Biochemist: What surface does this nanobody cover on its target, a DUF4406 domain-containing protein?

The target sequence is MIKLDPTKMYYLSHPCTSMGTMAENKNHEQECADDILGSQEGVSYRSRPWKNKIKLVRPLTLIPECMPGYEAMKRCMLILASCDAIVMCGDWKQSEGCKMELQAAKANGLEVLYYEQVVKD

The starting nanobody is EVQLVESGGGLVQPGGSLRLSCAASGFTEDYIFMSWVRQAPGKGLEWIGRINSGGSIAYNPSLQSLVTISRDNSKNTLYLQMNSLRAEDTATYYCARLSFEGEKIKQYWGQGTTVTVSS

Backbone model:
Amino acid sequence: MIKLDPTKMYYLSHPCTSMGTMAENKNHEQECADDILGSQEGVSYRSRPWKNKIKLVRPLTLIPECMPGYEAMKRCMLILASCDAIVMCGDWKQSEGCKMELQAAKANGLEVLYYEQVVKD
Amino acid sequence: EVQLVESGGGLVQPGGSLRLSCAASGFTEDYIFMSWVRQAPGKGLEWIGRINSGGSIAYNPSLQSLVTISRDNSKNTLYLQMNSLRAEDTATYYCARLSFEGEKIKQYWGQGTTVTVSS
Repeated sequence: MIKLDPTKMYYLSHPCTSMGTMAENKNHEQECADDILGSQEGVSYRSRPWKNKIKLVRPLTLIPECMPGYEAMKRCMLILASCDAIVMCGDWKQSEGCKMELQAAKANGLEVLYYEQVVKD
Repeated sequence: EVQLVESGGGLVQPGGSLRLSCAASGFTEDYIFMSWVRQAPGKGLEWIGRINSGGSIAYNPSLQSLVTISRDNSKNTLYLQMNSLRAEDTATYYCARLSFEGEKIKQYWGQGTTVTVSS
């Protein structure tokens, strides 16, 4: 299991509308986030100051539903570019949005991580 | 009150240089995830670069040769040095900050400072 750095910001890339409804994908993304945080924060410590917590940026929870899709994508790309790493989750290979995020992350020099590398089995 | 204030904009001739400042105040966290973004008239937002809380800097590859980001932690101030400016660099320049407030992430923006590159 790769250990995440609490001084860094990690962009969680998960399918939004491919492979199910928005609500189903939000639930799946929540499970991925909980698994990551549980694996990373529960391993070595009983409690953590907020500055020592893993910073997951979760775009599926950040973008207002009323925002037009092109503005939502622009907002996500700006946030992604401001992060240190991307974590690919879910059936991301089947998602055009996730593949676009992965290419943008590589273009901006982000570390590329996969869900399986950052969770306990 | 949380505040980001950009300054240093103005009129500059092509080929000139300019340094923009972004003063941050009212934030309770020591960890700073700050970035520069610009918007040319009639265009969308364009990311310029960012500095993370560890001090690591990344740039938009298309702008990397023209810009330098630096930070003065003692003044809570982020800088953007711009060189070899062209008319296409005319834009409003914003600083932005990502902040974790509890378990939520929030993005803060300044009011912007305008740079005009013209003869």

Structural biologist: It covers a helical patch around target Leu78, Ile79 and Ser82, a strand from Lys55 to Val57, and loops bearing Met9, Trp50 and Asp84. The binder's framework lies against the helix, while its CDR loops reach across the rest. Each chain is numbered sequentially, without an antibody scheme. The structures are predictions, and the binding changes are computed from them rather than measured.

Biochemist: What does Phe100→Tyr + Gln107→Tyr do in the binder's CDR3?

Structural biologist: Computed binding goes up sharply, making this the running best. Gln107 only grazes target Arg75 and Ile79, whereas Tyr107 rests against Ile79, plausibly covering that nonpolar side chain with its ring. Phe100 touches target Met9, Trp50, Lys55 and Leu56, but Tyr100 keeps only Trp50. The binder also shifts, gaining packing elsewhere and losing hydrogen bonds to target Thr7 and Asp84, so this variant alone cannot apportion the credit.

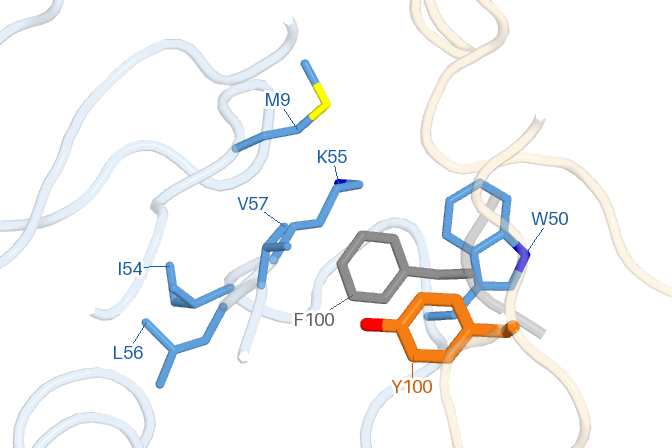
Phe100→Tyr is shown with the old side chain gray, the new one orange, and target Met9, Trp50 and Ile54 through Val57 blue. In every panel, a dashed line is a polar contact in that particular model; the discussion ignores those that don't recur across predictions.

Biochemist: What about Phe33→Thr in CDR1?

Structural biologist: It is predicted to weaken binding greatly. Phe33 lies against target Met9, Ile79 and Ser82, and with threonine the binder cannot be placed reliably. A small polar side chain probably cannot fill that space.

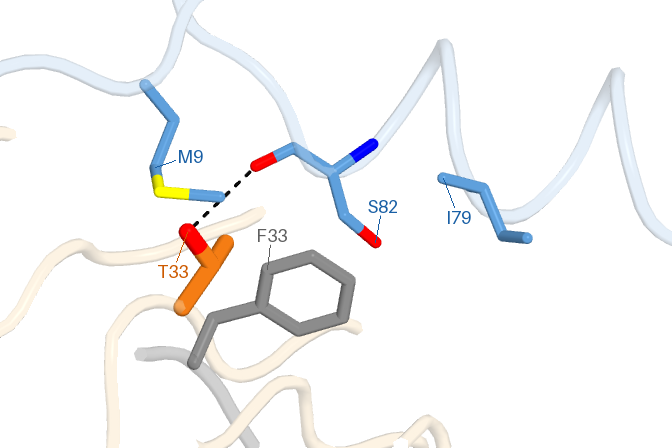
Phe33→Thr is shown beside target Met9, Ile79 and Ser82.

Biochemist: And Tyr107→Arg?

Structural biologist: Computed binding drops steeply. The ring on target Ile79 is gone, and no dependable binding arrangement emerges. Placing a positive charge near target Arg75 may add to the cost.

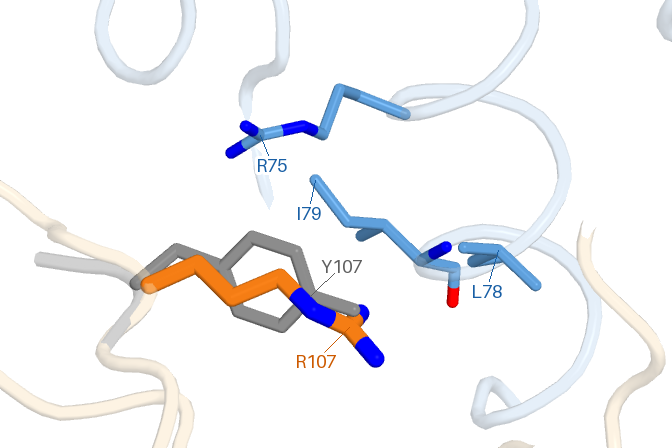
Tyr107→Arg is overlaid on the earlier pose, with target Arg75, Leu78 and Ile79.

Biochemist: How does Asp30→Phe + Tyr31→Gln fare?

Structural biologist: This CDR1 variant is expected to be a much weaker binder. Neither original residue has a steady contact in the running best, nor does Phe30. Gln31 reaches target Trp50, but the binder moves: despite gains elsewhere, its Ile32 leaves target Met9 and its Phe33 leaves target Ile79 and Ser82. That lost packing may explain the decline.

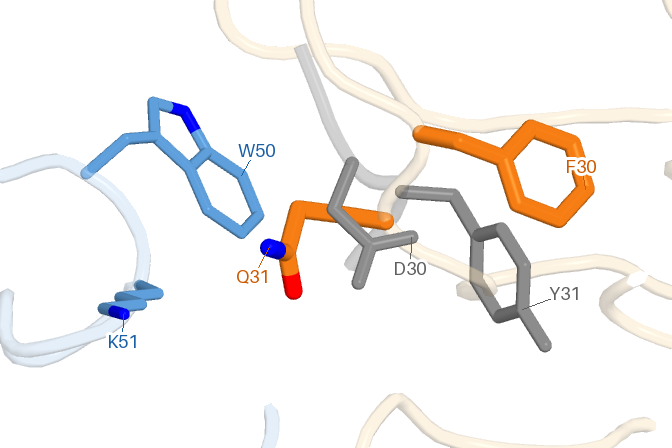
Asp30→Phe + Tyr31→Gln is shown near target Trp50 and Lys51, with the old binder overlaid on the new pose.

Biochemist: What happens with Phe33→Tyr?

Structural biologist: Computed binding goes down. The ring still meets target Met9 and Ser82 but loses Ile79, suggesting that the added hydroxyl fits this largely nonpolar spot poorly.

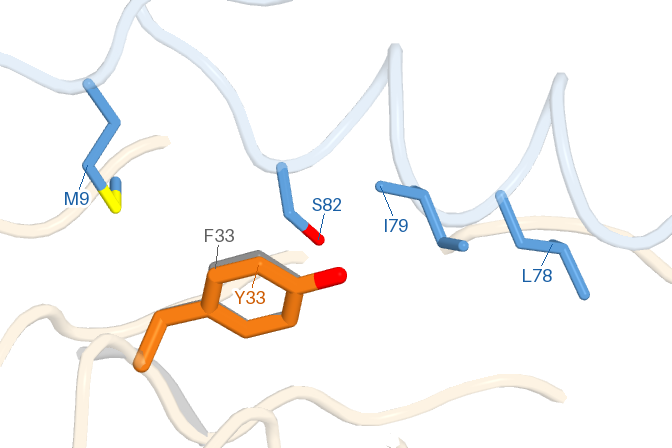
Phe33→Tyr is shown with target Met9, Leu78, Ile79 and Ser82.

Biochemist: And Leu98→Val in CDR3?

Structural biologist: That mutation is predicted to weaken binding severely. Leu98 nestles against target Val57 and Leu62, while the valine variant has no trustworthy placement. Valine is also hydrophobic, but may be too short to reach.

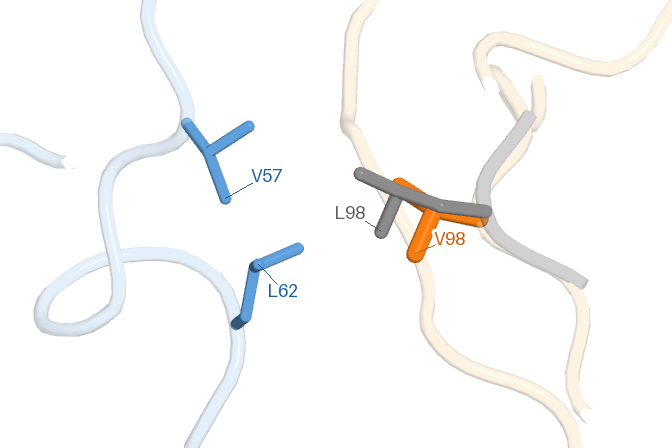
Leu98→Val is shown beside target Val57 and Leu62.

Biochemist: What comes of Phe33→Leu + Asn52→Ile?

Structural biologist: A far weaker binder is expected. In the running best, Phe33 touches target Met9, Ile79 and Ser82, and Asn52 in CDR2 also meets Met9. The variant's position on the target is uncertain. Losing the ring is a plausible cause, though either mutation could contribute.

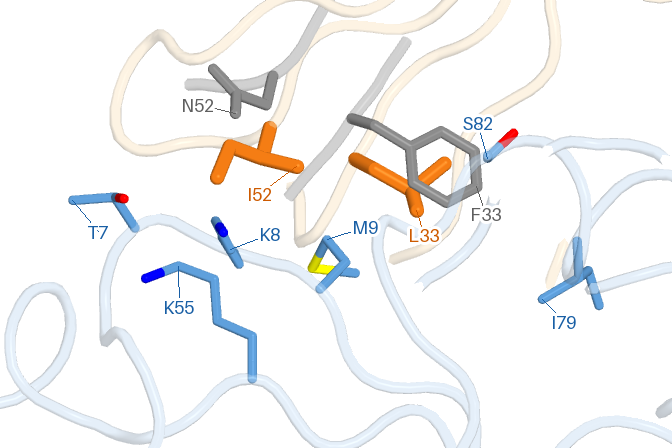
Phe33→Leu + Asn52→Ile is shown with target Thr7, Lys8, Met9, Lys55, Ile79 and Ser82.

Biochemist: What if Tyr107→Gln restores the starting residue?

Structural biologist: Computed binding falls a long way. Glutamine only brushes target Ile79, and the binder shifts, giving up some packing on target Met9 and Ser82. Because binder Tyr100 stays, this isolates a benefit of Tyr107, probably from its broad ring.

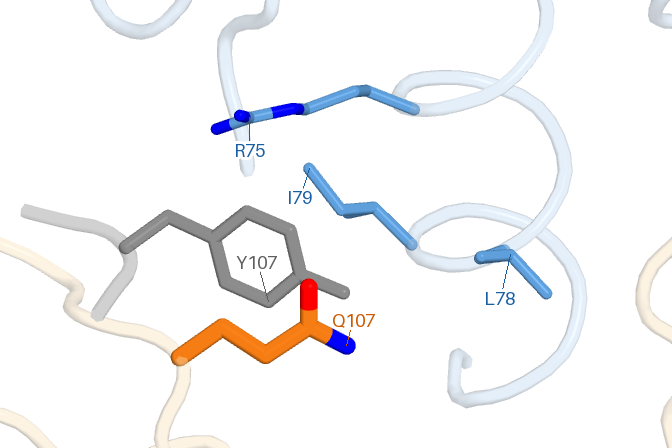
Tyr107→Gln is shown near target Arg75, Leu78 and Ile79.

Biochemist: How about Ala58→Lys in CDR2?

Structural biologist: It is predicted to strengthen binding and joins the running best. Alanine makes no lasting contact, whereas lysine hydrogen-bonds to the backbone of target Ala81 and Cys83. Its length apparently lets its amino group reach carbonyl oxygens at the end of the helix.

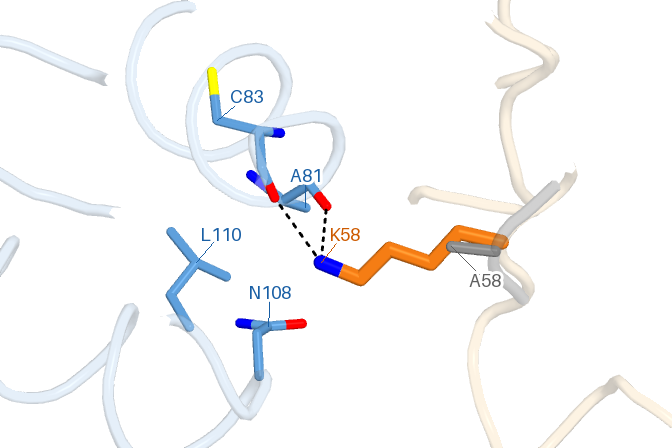
Ala58→Lys is shown with target Ala81, Cys83, Asn108 and Leu110.

Biochemist: And Ile32→Ala + Gly102→Met?

Structural biologist: Computed binding goes up, and both are carried forward. Ile32 in CDR1 rests on target Met9 and Gly102 in CDR3 skims target Lys51, yet neither replacement holds a contact. Instead the binder resettles, and its Tyr31 packs against target Thr7 and Met9 and hydrogen-bonds to the Thr7 backbone. This may outweigh the packing lost by binder Phe33 and Leu98, but which mutation drives it is unresolved.

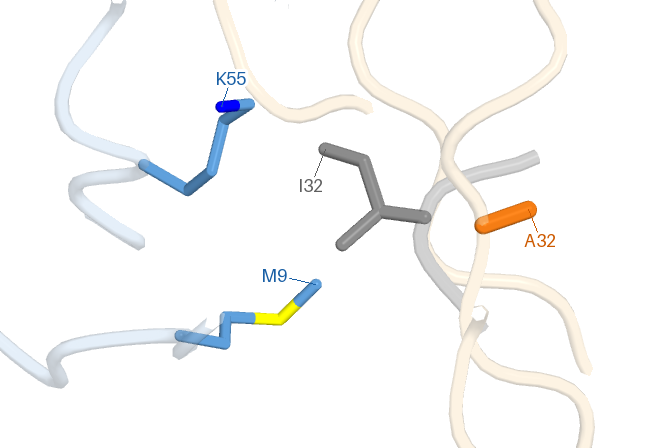
Ile32→Ala is shown beside target Met9 and Lys55.

Biochemist: What does Arg50→Thr + Ile105→Val do?

Structural biologist: Computed binding goes down sharply. Binder Arg50, in CDR2, forms a salt bridge with target Asp84 and a hydrogen bond to the backbone of target Ser82. Ile105, in CDR3, lies across target Met9 and the strand. Threonine removes the charge and valine trims the packing surface, and either could explain why no convincing complex is predicted.

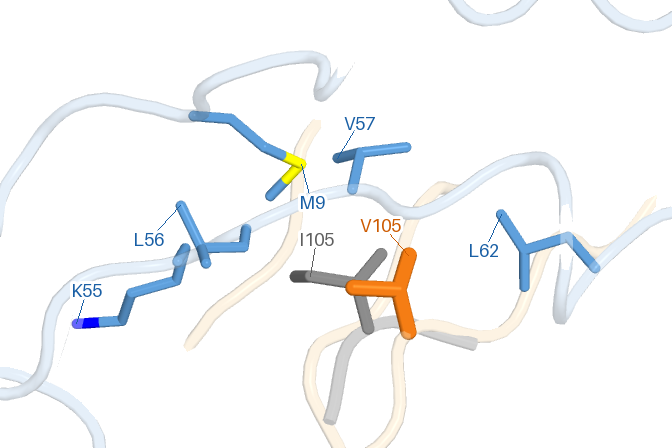
Ile105→Val is shown with target Met9, Lys55, Leu56, Val57 and Leu62.

Biochemist: And reverting with Tyr100→Phe + Tyr107→Gln?

Structural biologist: The variant is expected to bind much more weakly. Phe100 trades target Lys53 for Met9 and adds a backbone hydrogen bond to target Trp50, while Gln107 still meets target Ile79. Those local contacts explain little, but binder Tyr31 loses its hold on target Thr7 and Met9, which may matter more.

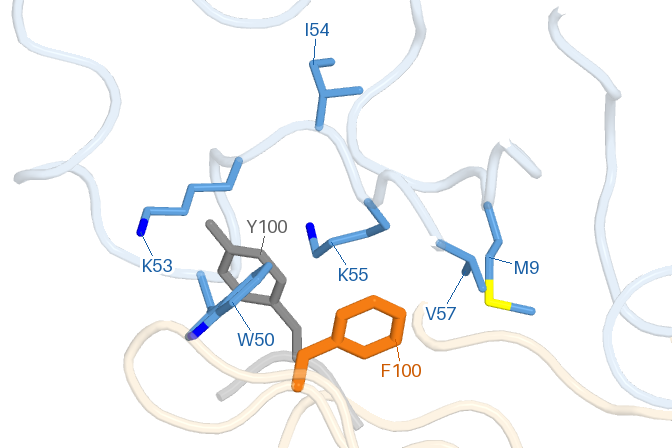
Tyr100→Phe is shown among target Met9, Trp50, Lys53, Ile54, Lys55 and Val57.

Biochemist: What about Ser35→Gly in CDR1?

Structural biologist: It is predicted to weaken binding greatly. Glycine loses only a faint contact with target Ser82, yet binder Tyr31 again comes away from target Thr7 and Met9. Perhaps the more flexible backbone supports CDR1 less well.

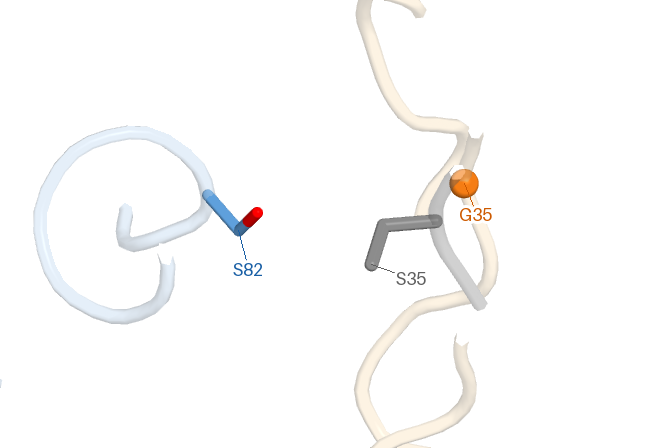
Ser35→Gly is shown beside target Ser82.

Biochemist: How does Tyr31→Thr + Tyr100→Asp compare?

Structural biologist: Computed binding is far lower. Tyr31 spans target Thr7, Lys8, Met9, Trp50 and Lys55, whereas Thr31 offers only a backbone hydrogen bond to Trp50. Asp100 gains a salt bridge with target Lys53 but leaves Lys55, and binder Glu103 loses its own bridge to Lys53. Swapping charge partners probably cannot repay the lost aromatic surface.

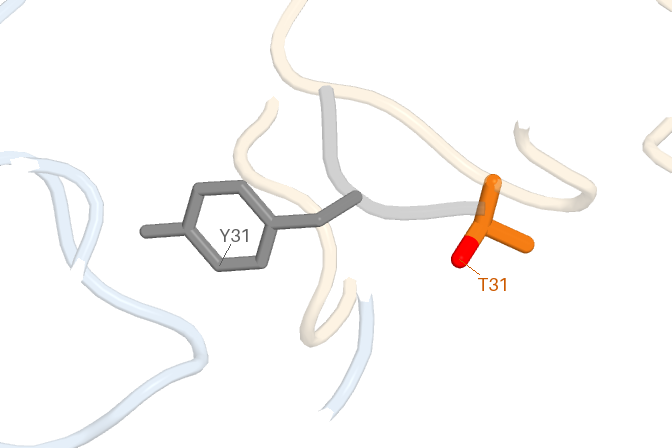
Tyr31→Thr is shown with the old binder overlaid on the new pose and no target residue close enough to draw.

Biochemist: And Lys58→Ala + Tyr107→Asp?

Structural biologist: Together they are predicted to weaken binding substantially. Alanine loses the hydrogen bonds that Lys58 now makes to the backbone of target Ala81 and Asn108. Asp107 exchanges packing on target Ile79 for a salt bridge with target Arg75, and binder Tyr31 slips off target Thr7 and Met9. The new charge pair seems insufficient to compensate.

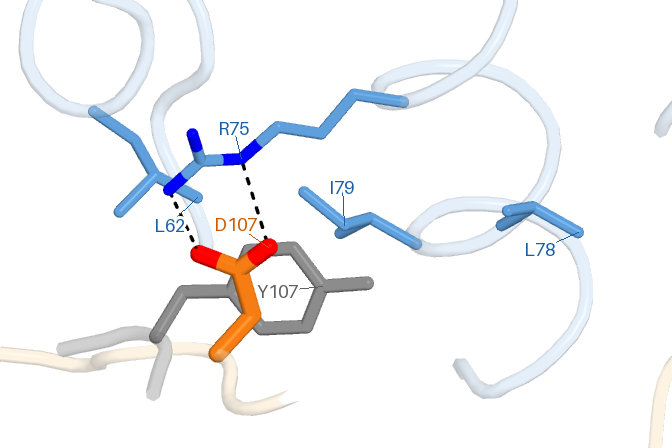
Tyr107→Asp is shown with target Leu62, Arg75, Leu78 and Ile79.

Biochemist: What does Arg50→Ile do by itself?

Structural biologist: Computed binding plunges, and the binder has no reliable placement. Isoleucine can neither pair with target Asp84 nor donate a side-chain hydrogen bond to target Ser82, which suggests that arginine's polar contacts anchor this region.

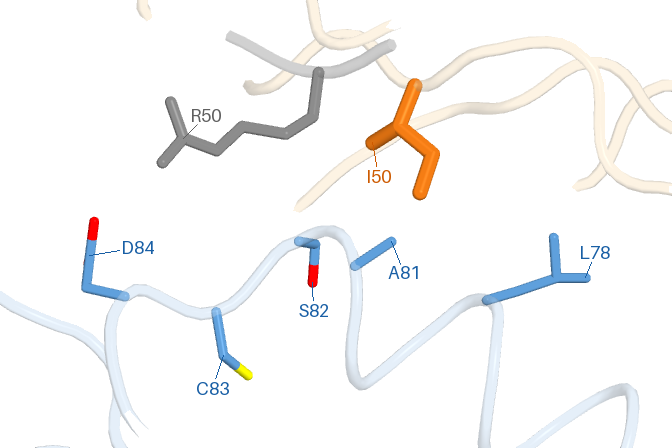
Arg50→Ile is shown near target Leu78, Ala81, Ser82, Cys83 and Asp84.

Biochemist: And Tyr31→Glu + Arg50→His?

Structural biologist: This is expected to be a far weaker binder, with its docking left uncertain. Glutamate removes the ring lying on target Thr7, Met9 and Trp50. Histidine, shorter than arginine and mostly neutral, is probably a poor partner for target Asp84.

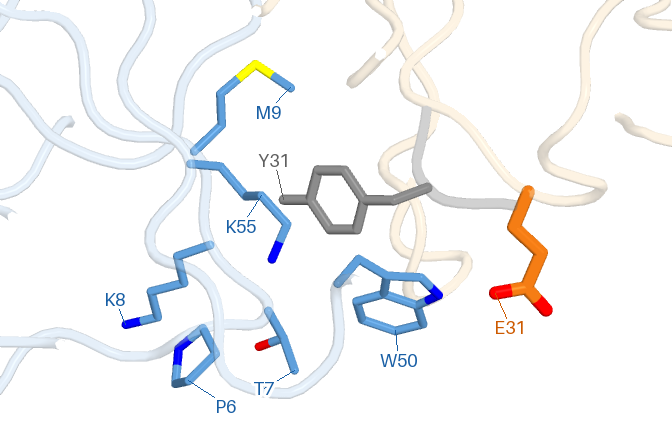
Tyr31→Glu is overlaid on the earlier pose, with target Pro6 through Met9, Trp50 and Lys55.

Biochemist: What about Ser56→Thr in CDR2?

Structural biologist: Computed binding is essentially unchanged, so the running best keeps serine. Neither side chain engages the target steadily, which may be why the extra methyl group matters so little.

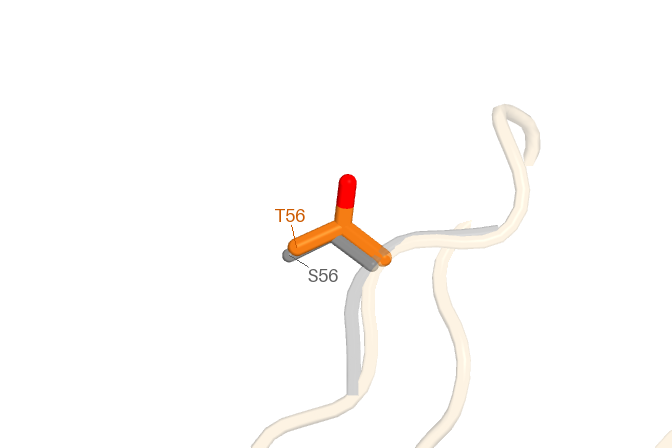
Ser56→Thr is shown with no target residue close enough to draw.

Biochemist: Which design comes out best overall?

Structural biologist: The one carrying Ile32→Ala + Ala58→Lys + Phe100→Tyr + Gly102→Met + Gln107→Tyr. It is expected to be a much stronger binder than the start, and its interface is predicted with confidence.

Its sequence is EVQLVESGGGLVQPGGSLRLSCAASGFTEDYAFMSWVRQAPGKGLEWIGRINSGGSIKYNPSLQSLVTISRDNSKNTLYLQMNSLRAEDTATYYCARLSYEMEKIKYYWGQGTTVTVSS

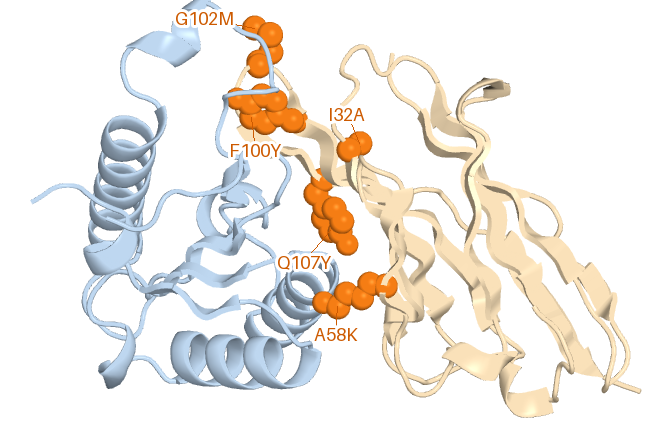
The final complex is shown with the target pale blue, the binder pale orange and the side chains that differ from the start as orange spheres.

Biochemist: So what does this target want from a binder?

Structural biologist: The predictions favor nonpolar packing supported by long, positively charged side chains. Single mutations support binder Phe33 and Leu98 around target Met9 and Ile79, binder Tyr107 on Ile79, binder Arg50 paired with target Asp84, and binder Lys58 reaching the target's backbone. Binder Ser35 is also worth keeping despite its slight contact.

Binder Tyr31, Tyr100 and Ile105 cover the target's loops and strand, though their evidence comes only from combined mutations. The framework's Val37, Leu45, Trp47 and Trp109 surround target Leu78, but no variant tests them.

On the binder, the predictions argue against shrinking the side chain at 33 or 98, adding a hydroxyl to Phe33, putting glycine at 35, replacing Arg50, or trading the ring at 107 for an amide or a charge.